# Mutating a minibinder against a Roadblock/LC7 protein

An arginine on a loop of the target, a Roadblock/LC7 family protein from Methanococcales, meets both backbone and side chains of a 63-residue minibinder. Nearby lie a hydrophobic patch and an exposed strand. All structures and binding outcomes here come from computational prediction, not measurement.

Target: MGNRDLSNLIKRAYLQSLKGEREGDREEEVEAIRETIKSAKKIVVATNNEKKFKVIKNIISEICDAEIKMIDLDTKVADLSRMPAIAKGLIALDVEDADLYIARGRLGVPGSGSMLVIMDSKGRILTASLSESSAIHKESLERRIEKEVKDALRRVGL

Starting binder: MKKYILKDTALLNIMVGLFMKISDIDEADREIKKIINSRYKNNPEGKKEALEILRIIRKALER

Modelled complex:
């Protein structure tokens, strides 16, 4: 799938949605997203935490043959944003050249849960997973991140 | 823990874009509801799911 083809599908999806002429993703759009992810050559993960990075890298490496690297700077300033997980992705997009950017962080204010997002080189969200915060954390952070990545991939058939 | 999967990529990008860019989150919420109601006018189950995702994100921004 060429870059122009995905952009045309997205444009049509957006216009049809605004007119109320469709609901949800169509299979051809999901397929285009899946192929964009599988064909990535370089992926940046917007964390400088080795443990978080390794969890994400291990899962993504099973999906594609991309070079997967950790961002080489602290993204904690993103916590000042209204949506920190998104801001981490946007920071990575600004400072690194890659085909995909993977970010994980707070969904909103402290205690609001988490979001994991996969963005393309234009900052378009290709897929994501949301986890509502519970008062009880029975799983390690690594297992939570693993589930979040797998859920985001499963959303697009991976 | 509940897991939320939004199977509407265009809507997800619209929600995130509006909440990131519009300072008045009540205004963003109202505009997104208009889009959901139009998009899912013939699919009450899909509308309920989209509104639940909107509620989760909106609540995450309130404090």
């Amino acid at each position: 799938m060429g870059n122009r083809d995905l952009s045309n599908l997205i444009k049509r999806a957006y216009l049809q949605s605004l007119k109320g002429e469709r609901e949800g993703d169509r299979e051809e759009e999901v397929e285009a997203i899946r192929e964009t992810i599988k064909s990535a050559k370089k992926i940046v993960v917007a964390t400088n935490n080795e443990k978080k990075f390794k969890v994400i890298k291990n899962i993504i490496s099973e999906i594609c043959d991309a070079e997967i690297k950790m961002i080489d700077l602290d993204t904690k300033v993103a916590d000042l944003s209204r949506m920190p997980a998104i801001a981490k992705g946007l920071i990575a997009l600004d400072v690194e050249d890659a085909d995909l950017y993977i970010a994980r962080g707070r969904l909103g204010v402290p205690g609001s849960g988490s979001m994991l997002v996969i963005m393309d080189s234009k900052g378009r969200i290709l897929t994501a997973s949301l986890s509502e915060s519970s008062a009880i954390h029975k799983e390690s952070l690594e297992r939570r991140i693993e589930k979040e990545v797998k859920d985001a991939l499963r959303r697009v058939g991976l | 823990m509940k897991k939320y999967i939004l199977k509407d990529t265009a809507l997800l990008n619209i929600m995130v874009g509006l909440f990131m860019k519009i300072s008045d989150i009540d205004e963003a919420d109202r505009e997104i509801k208009k889009i959901i109601n139009s998009r899912y006018k013939n699919n009450p189950e899909g509308k309920k799911e989209a509104l639940e995702i909107l509620r989760i994100i909106r609540k995450a921004l309130e404090r």

Each design is compared with the template, the best binder so far, initially the starting sequence. Mutated residues belong to the binder, and the partners they contact belong to the target.

## Design 1: leucine 6 to valine, aspartate 8 to glutamate

In the binder's opening loop, Leu6 hydrogen-bonds through its backbone to Arg155. Asp8 bonds to the Gly24 backbone, close to the like-charged Asp25. Together, the mutations greatly hurt predicted binding. The model cannot place the binder reliably, leaving no contacts to interpret.

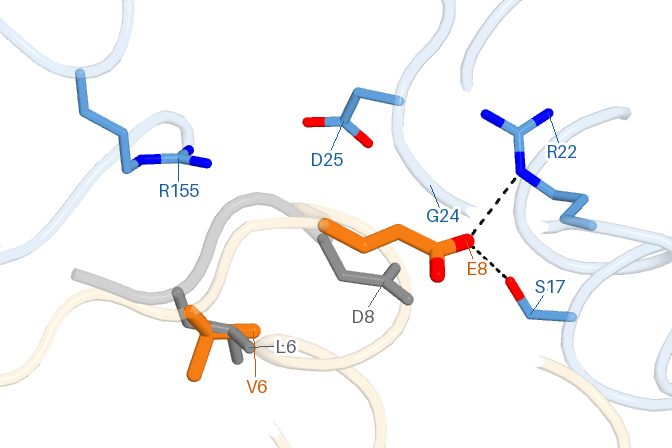
Leucine 6 to valine and aspartate 8 to glutamate near target Gly24, Asp25 and Arg155, with old side chains gray, new ones orange and target residues blue. These views use one predicted model apiece and draw its polar contacts as dashes; the text follows the consensus of the predictions, so the two can differ.

## Design 2: leucine 6 to valine

Here only Leu6, the backbone partner of Arg155, changes. Following this mutation, the complex shows essentially unchanged predicted binding, and the template stays. Val6 merely grazes Ala128, Leu130 and Arg155. Its tolerance implicates Glu8 in the previous result, perhaps because the longer acid fits poorly beside Asp25.

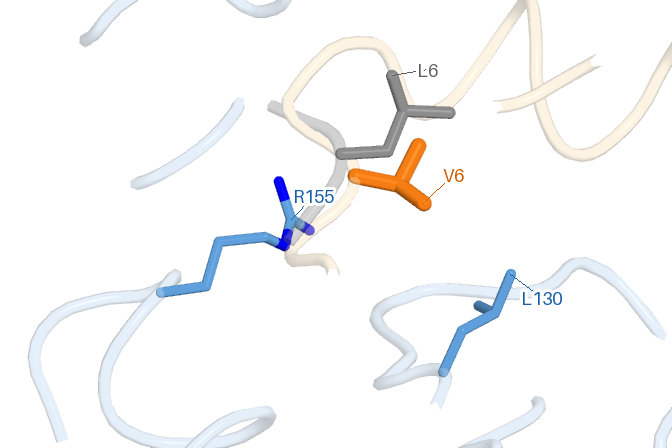
Leucine 6 to valine near target Leu130 and Arg155.

## Design 3: leucine 61 to glycine

Leu61, in the third helix, rests against Arg82. The predicted effect of glycine is unfavorable. Gly61 hardly reaches the arginine, and binder Ala60 loses its backbone bond to Val109. Removing the side chain probably loosens this end of the helix.

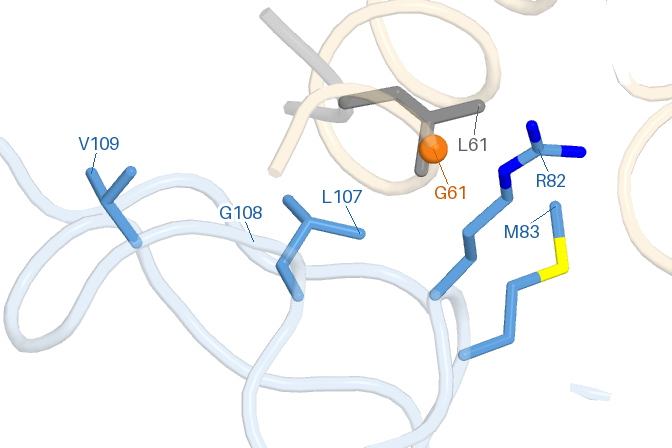
Leucine 61 to glycine near target Arg82 and Val109.

## Design 4: lysine 3 to glutamate, threonine 9 to leucine, methionine 20 to leucine

Lys3 forms a salt bridge with Asp151. In the first helix, Thr9 hydrogen-bonds to Asp25 and Arg155 and touches Ile33, while Met20 contacts Met83 and Ile86. With these mutations, the binder is expected to bind less well. Glu3 has no stable partner, Leu9 trades side-chain hydrogen bonds for contact with Leu126 and Thr127, and Leu20 loses Ile86. Any of these could contribute.

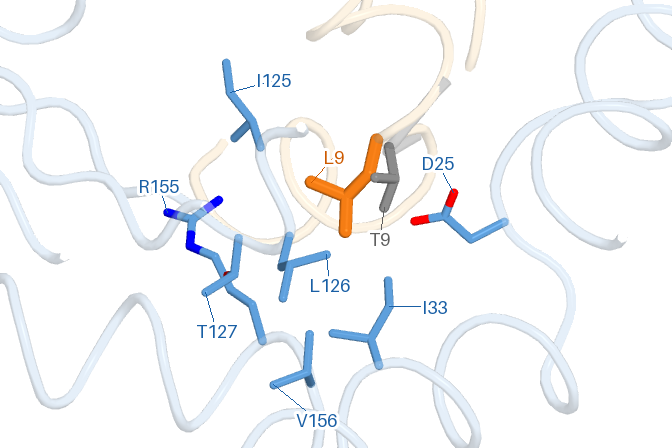
Threonine 9 to leucine near target Asp25, Leu126, Thr127 and Arg155.

## Design 5: lysine 3 to asparagine, phenylalanine 19 to methionine

Lys3 pairs with Asp151, and Phe19, in the first helix, bonds to Arg82 through its backbone. The mutations neither help nor hurt predicted binding, and are not kept. Asn3 hydrogen-bonds to Asp151, and Met19 retains the backbone bond. Neither the positive charge nor the aromatic ring seems essential.

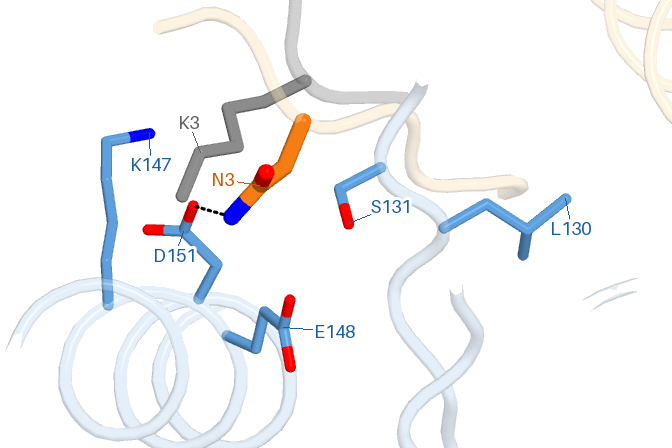
Lysine 3 to asparagine near target Lys147 and Asp151.

## Design 6: isoleucine 14 to arginine

Ile14, in the first helix, lies against the target's Tyr14. Following the change to arginine, the complex shows improved predicted binding, and this design becomes the template. Arg14 makes no persistent target contact, so the contacts do not explain the gain.

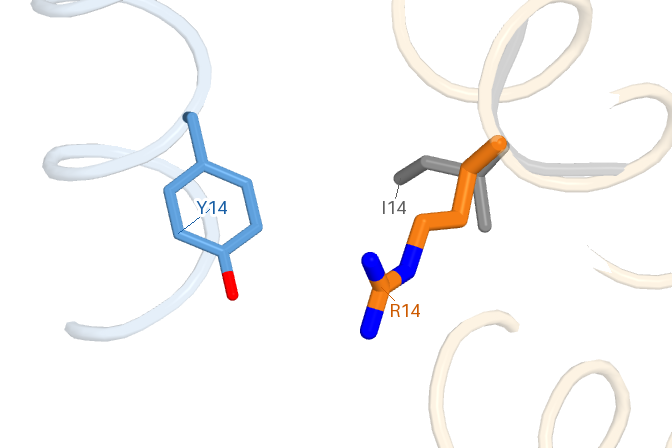
Isoleucine 14 to arginine beside target Tyr14.

## Design 7: isoleucine 25 to phenylalanine, isoleucine 57 to glutamate

Ile25, in the second helix, contacts Arg82, and Ile57, in the third, contacts Leu130. The prediction for this pair is strongly unfavorable. Phe25 still meets Arg82, although binder Ser23 loses its backbone bond there. Glu57 only brushes Met83 and Leu130. Bringing a charge to this hydrophobic surface is probably costly, since the carboxylate gives up water without gaining a partner.

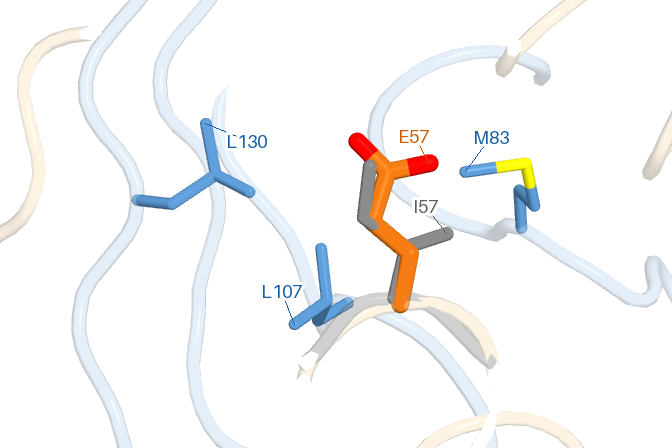
Isoleucine 57 to glutamate near target Met83, Leu107 and Leu130.

## Design 8: isoleucine 25 to phenylalanine, isoleucine 56 to tyrosine

Ile25 leans on Arg82, while Ile56, in the third helix, scarcely reaches Leu107. With both replaced, the binder is expected to bind about as well, and the template stays. Tyr56 spreads across Leu107, Leu130 and Glu132. Phe25 contacts Arg82, but binder Ser23 and Leu61 lose their contacts with it. Gains may offset losses, and the comparison makes Glu57 the likelier cause of the previous drop.

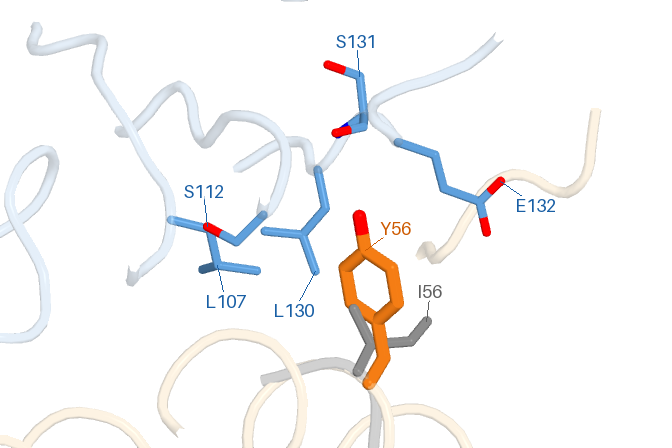
Isoleucine 56 to tyrosine near target Leu107, Leu130 and Glu132.

## Design 9: asparagine 13 to aspartate, isoleucine 22 to leucine

Asn13, in the first helix, nestles against Ile125 and hydrogen-bonds to its backbone. The loop residue Ile22 makes a backbone bond to Arg82. These mutations sharply hurt predicted binding. Both hydrogen bonds survive, but Asp13 no longer fits snugly against Ile125. A charge beside this hydrophobic residue may be poorly accommodated, though Leu22 could share responsibility.

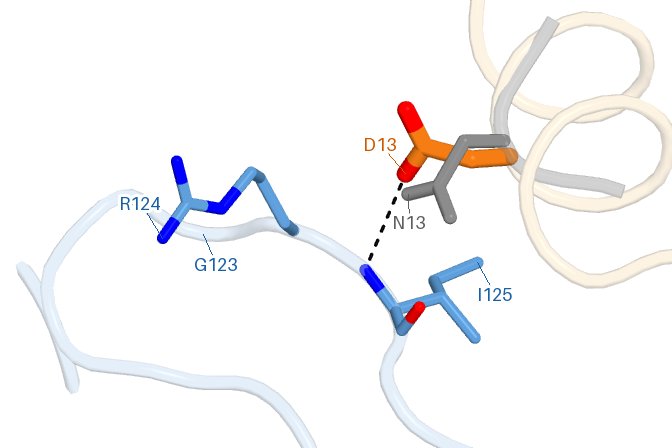
Asparagine 13 to aspartate near target Arg124 and Ile125.

## Design 10: leucine 6 to valine, phenylalanine 19 to glutamate

Leu6 and Phe19 make backbone bonds to Arg155 and Arg82, respectively. Following the mutations, the complex shows severely impaired predicted binding, with no dependable binding arrangement. Val6 was tolerated in the earlier template, so suspicion falls on Glu19. Since methionine was also accepted, position 19 may need a nonpolar side chain, even near an arginine.

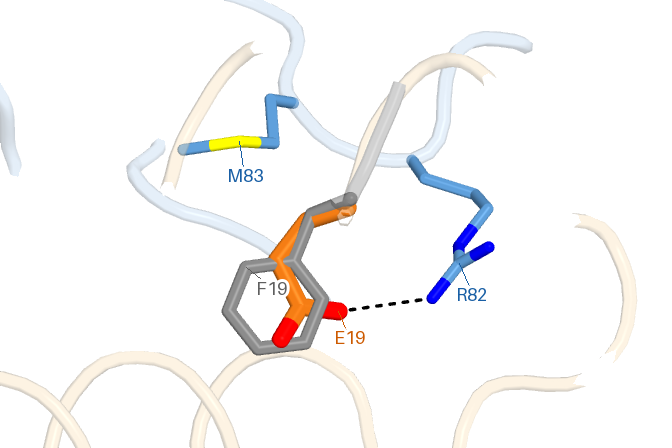
Phenylalanine 19 to glutamate near target Arg82 and Met83.

## Design 11: threonine 9 to isoleucine, valine 16 to alanine, methionine 20 to leucine

Thr9 bonds to Asp25 and Arg155. Further along the first helix, Val16 and Met20 cover Met83 and Ile86, with Val16 also reaching Ile125. The computed verdict is strongly unfavorable, and the binder's position becomes uncertain. Trimming Val16 and reshaping Met20 may leave the hydrophobic patch underfilled, but the individual effects cannot be separated here.

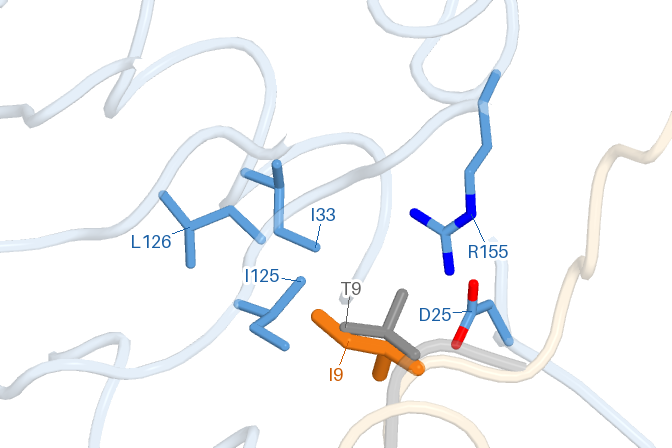
Threonine 9 to isoleucine near target Asp25, Ile33 and Arg155.

## Design 12: isoleucine 25 to valine, leucine 61 to phenylalanine

Ile25 and Leu61 meet Arg82 from different helices. With both mutated, the binder is expected to bind worse. Phe61 contacts Arg82 and Met83, but the shorter Val25 falls out of reach, and binder Ser23 loses its bond to Arg82. The fit around this arginine may depend on shape more than total bulk.

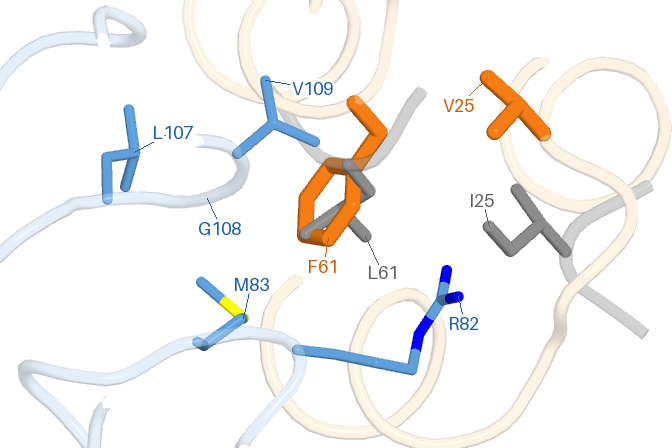
Isoleucine 25 to valine and leucine 61 to phenylalanine near target Arg82 and Met83.

## Design 13: threonine 9 to isoleucine

Thr9 offers a hydroxyl to Asp25 and Arg155 while touching Ile33. Isoleucine alone hurts predicted binding, though less than the triple mutation in design 11. Ile9 keeps the backbone bond to Asp25 and contacts Ile125, Leu126 and Thr127, but loses Ile33 and the side-chain hydrogen bonds. The new contacts apparently do not repay those losses.

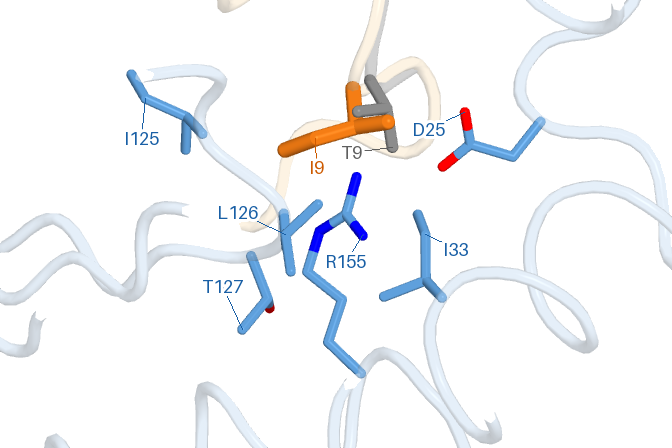
Threonine 9 to isoleucine near target Asp25, Ile125, Leu126 and Arg155.

## Design 14: asparagine 13 to glutamate

Asn13 sits against Ile125 and bonds to its backbone. Following the change to glutamate, the complex shows impaired predicted binding. Glu13 preserves both interactions and adds contact with Arg124, so lost contacts are not the explanation. Taken with the aspartate variant, this suggests that the position prefers a neutral amide to an acid.

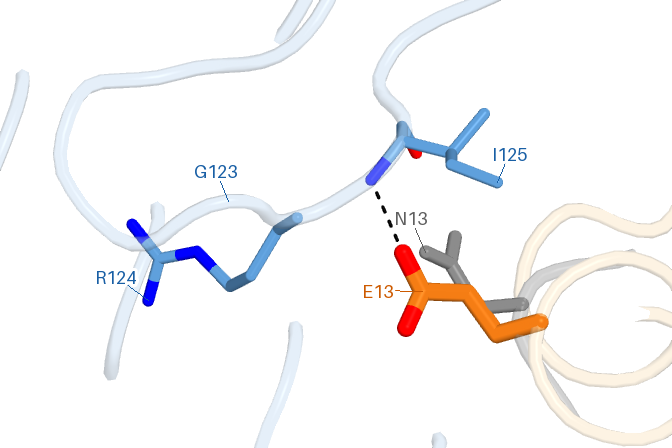
Asparagine 13 to glutamate near target Arg124 and Ile125.

## Design 15: arginine 39 to glutamine, isoleucine 56 to histidine

Arg39, in the second helix, hydrogen-bonds to Ser17, and Ile56 lightly touches Leu107. The prediction is favorable, and the pair joins Arg14 in the template. Gln39 keeps the Ser17 bond and meets Arg22, while His56 contacts Glu132. Binder Arg14 now lies against Tyr14 and bonds to Ser17. Removing a positive charge near Arg22 may help, although neither mutation is tested alone.

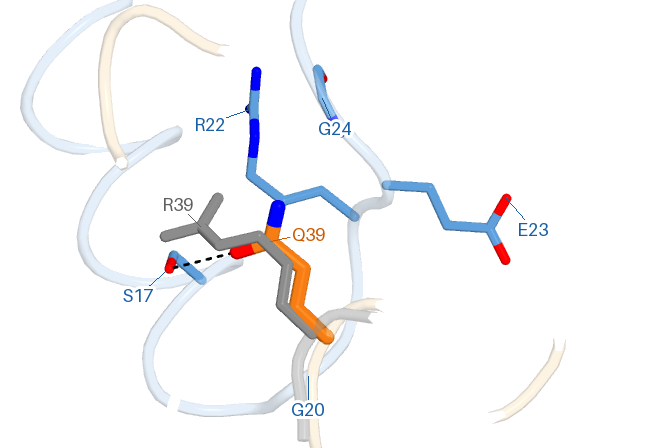
Arginine 39 to glutamine near target Ser17, Arg22 and Glu23.

## Design 16: lysine 3 to valine, threonine 9 to tryptophan, isoleucine 53 to valine

Lys3 pairs with Asp151, Thr9 engages Asp25, Arg155 and Ile33, and Ile53, in the third helix, has no lasting target contact. With these mutations, the binder is expected to bind better, and all are kept. Val3 rests against Lys147 and Asp151, while Val53 remains off the interface.

Trp9 reaches the target's Leu6, Leu9, Ile10, Ile33 and Leu126. It retains the backbone bond to Asp25 and hydrogen-bonds to Glu29. Unlike leucine or isoleucine, its indole can both fill this hydrophobic recess and donate a hydrogen bond. That plausibly explains the gain, although its contribution is not isolated.

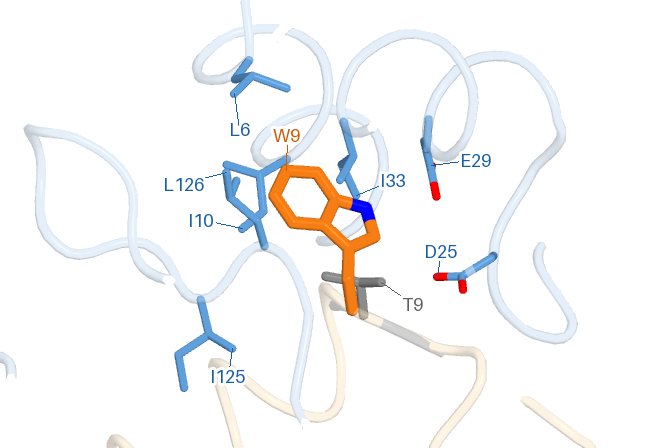
Threonine 9 to tryptophan near target Leu6, Ile10, Glu29, Ile33 and Leu126.

## The resulting binder

Design 16 is the best overall, with a confidently modelled interface and far better predicted binding than the start. It carries Val3, Trp9, Arg14, Gln39, Val53 and His56.

Final binder: MKVYILKDWALLNRMVGLFMKISDIDEADREIKKIINSQYKNNPEGKKEALEVLRHIRKALER

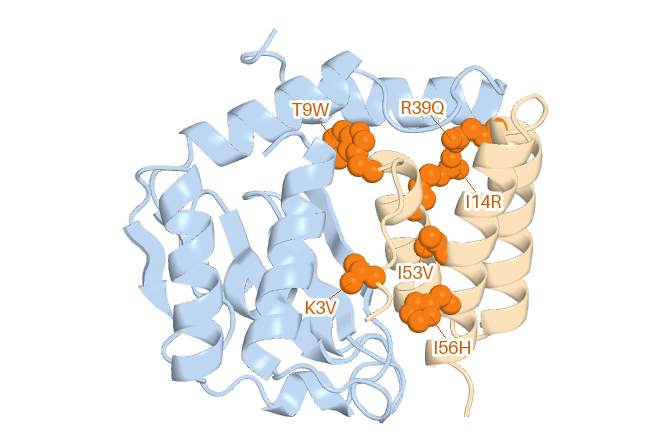
The final complex, with the target pale blue, the binder pale orange and side chains that differ from the start shown as orange spheres.

## What this target wants from a binder

The predictions favor a first helix that fills the target's hydrophobic surfaces: tryptophan at binder position 9, reaching toward Ile33 and Glu29, and Val16 and Met20 over Met83 and Ile86. They also favor asparagine at 13, a nonpolar residue at 19 and arginine at 14.

Around target Arg82, the favored arrangement combines backbone bonds from binder residues 19, 22 and 23 with the aliphatic side chains of Ile25 and Leu61. Binder Ile57 and His56 cover Leu107 and Leu130, and Gln39 supplies a neutral partner for Ser17. The binder's opening segment pairs through its backbone with Leu130 and Glu132, and needs no salt bridge at position 3.

The predictions argue against glutamate at 13, isoleucine at 9 and glycine at 61. With less certainty, because other mutations accompanied them, they also disfavor glutamate at 8, 19 or 57, aspartate at 13, and smaller side chains at 16 or 25.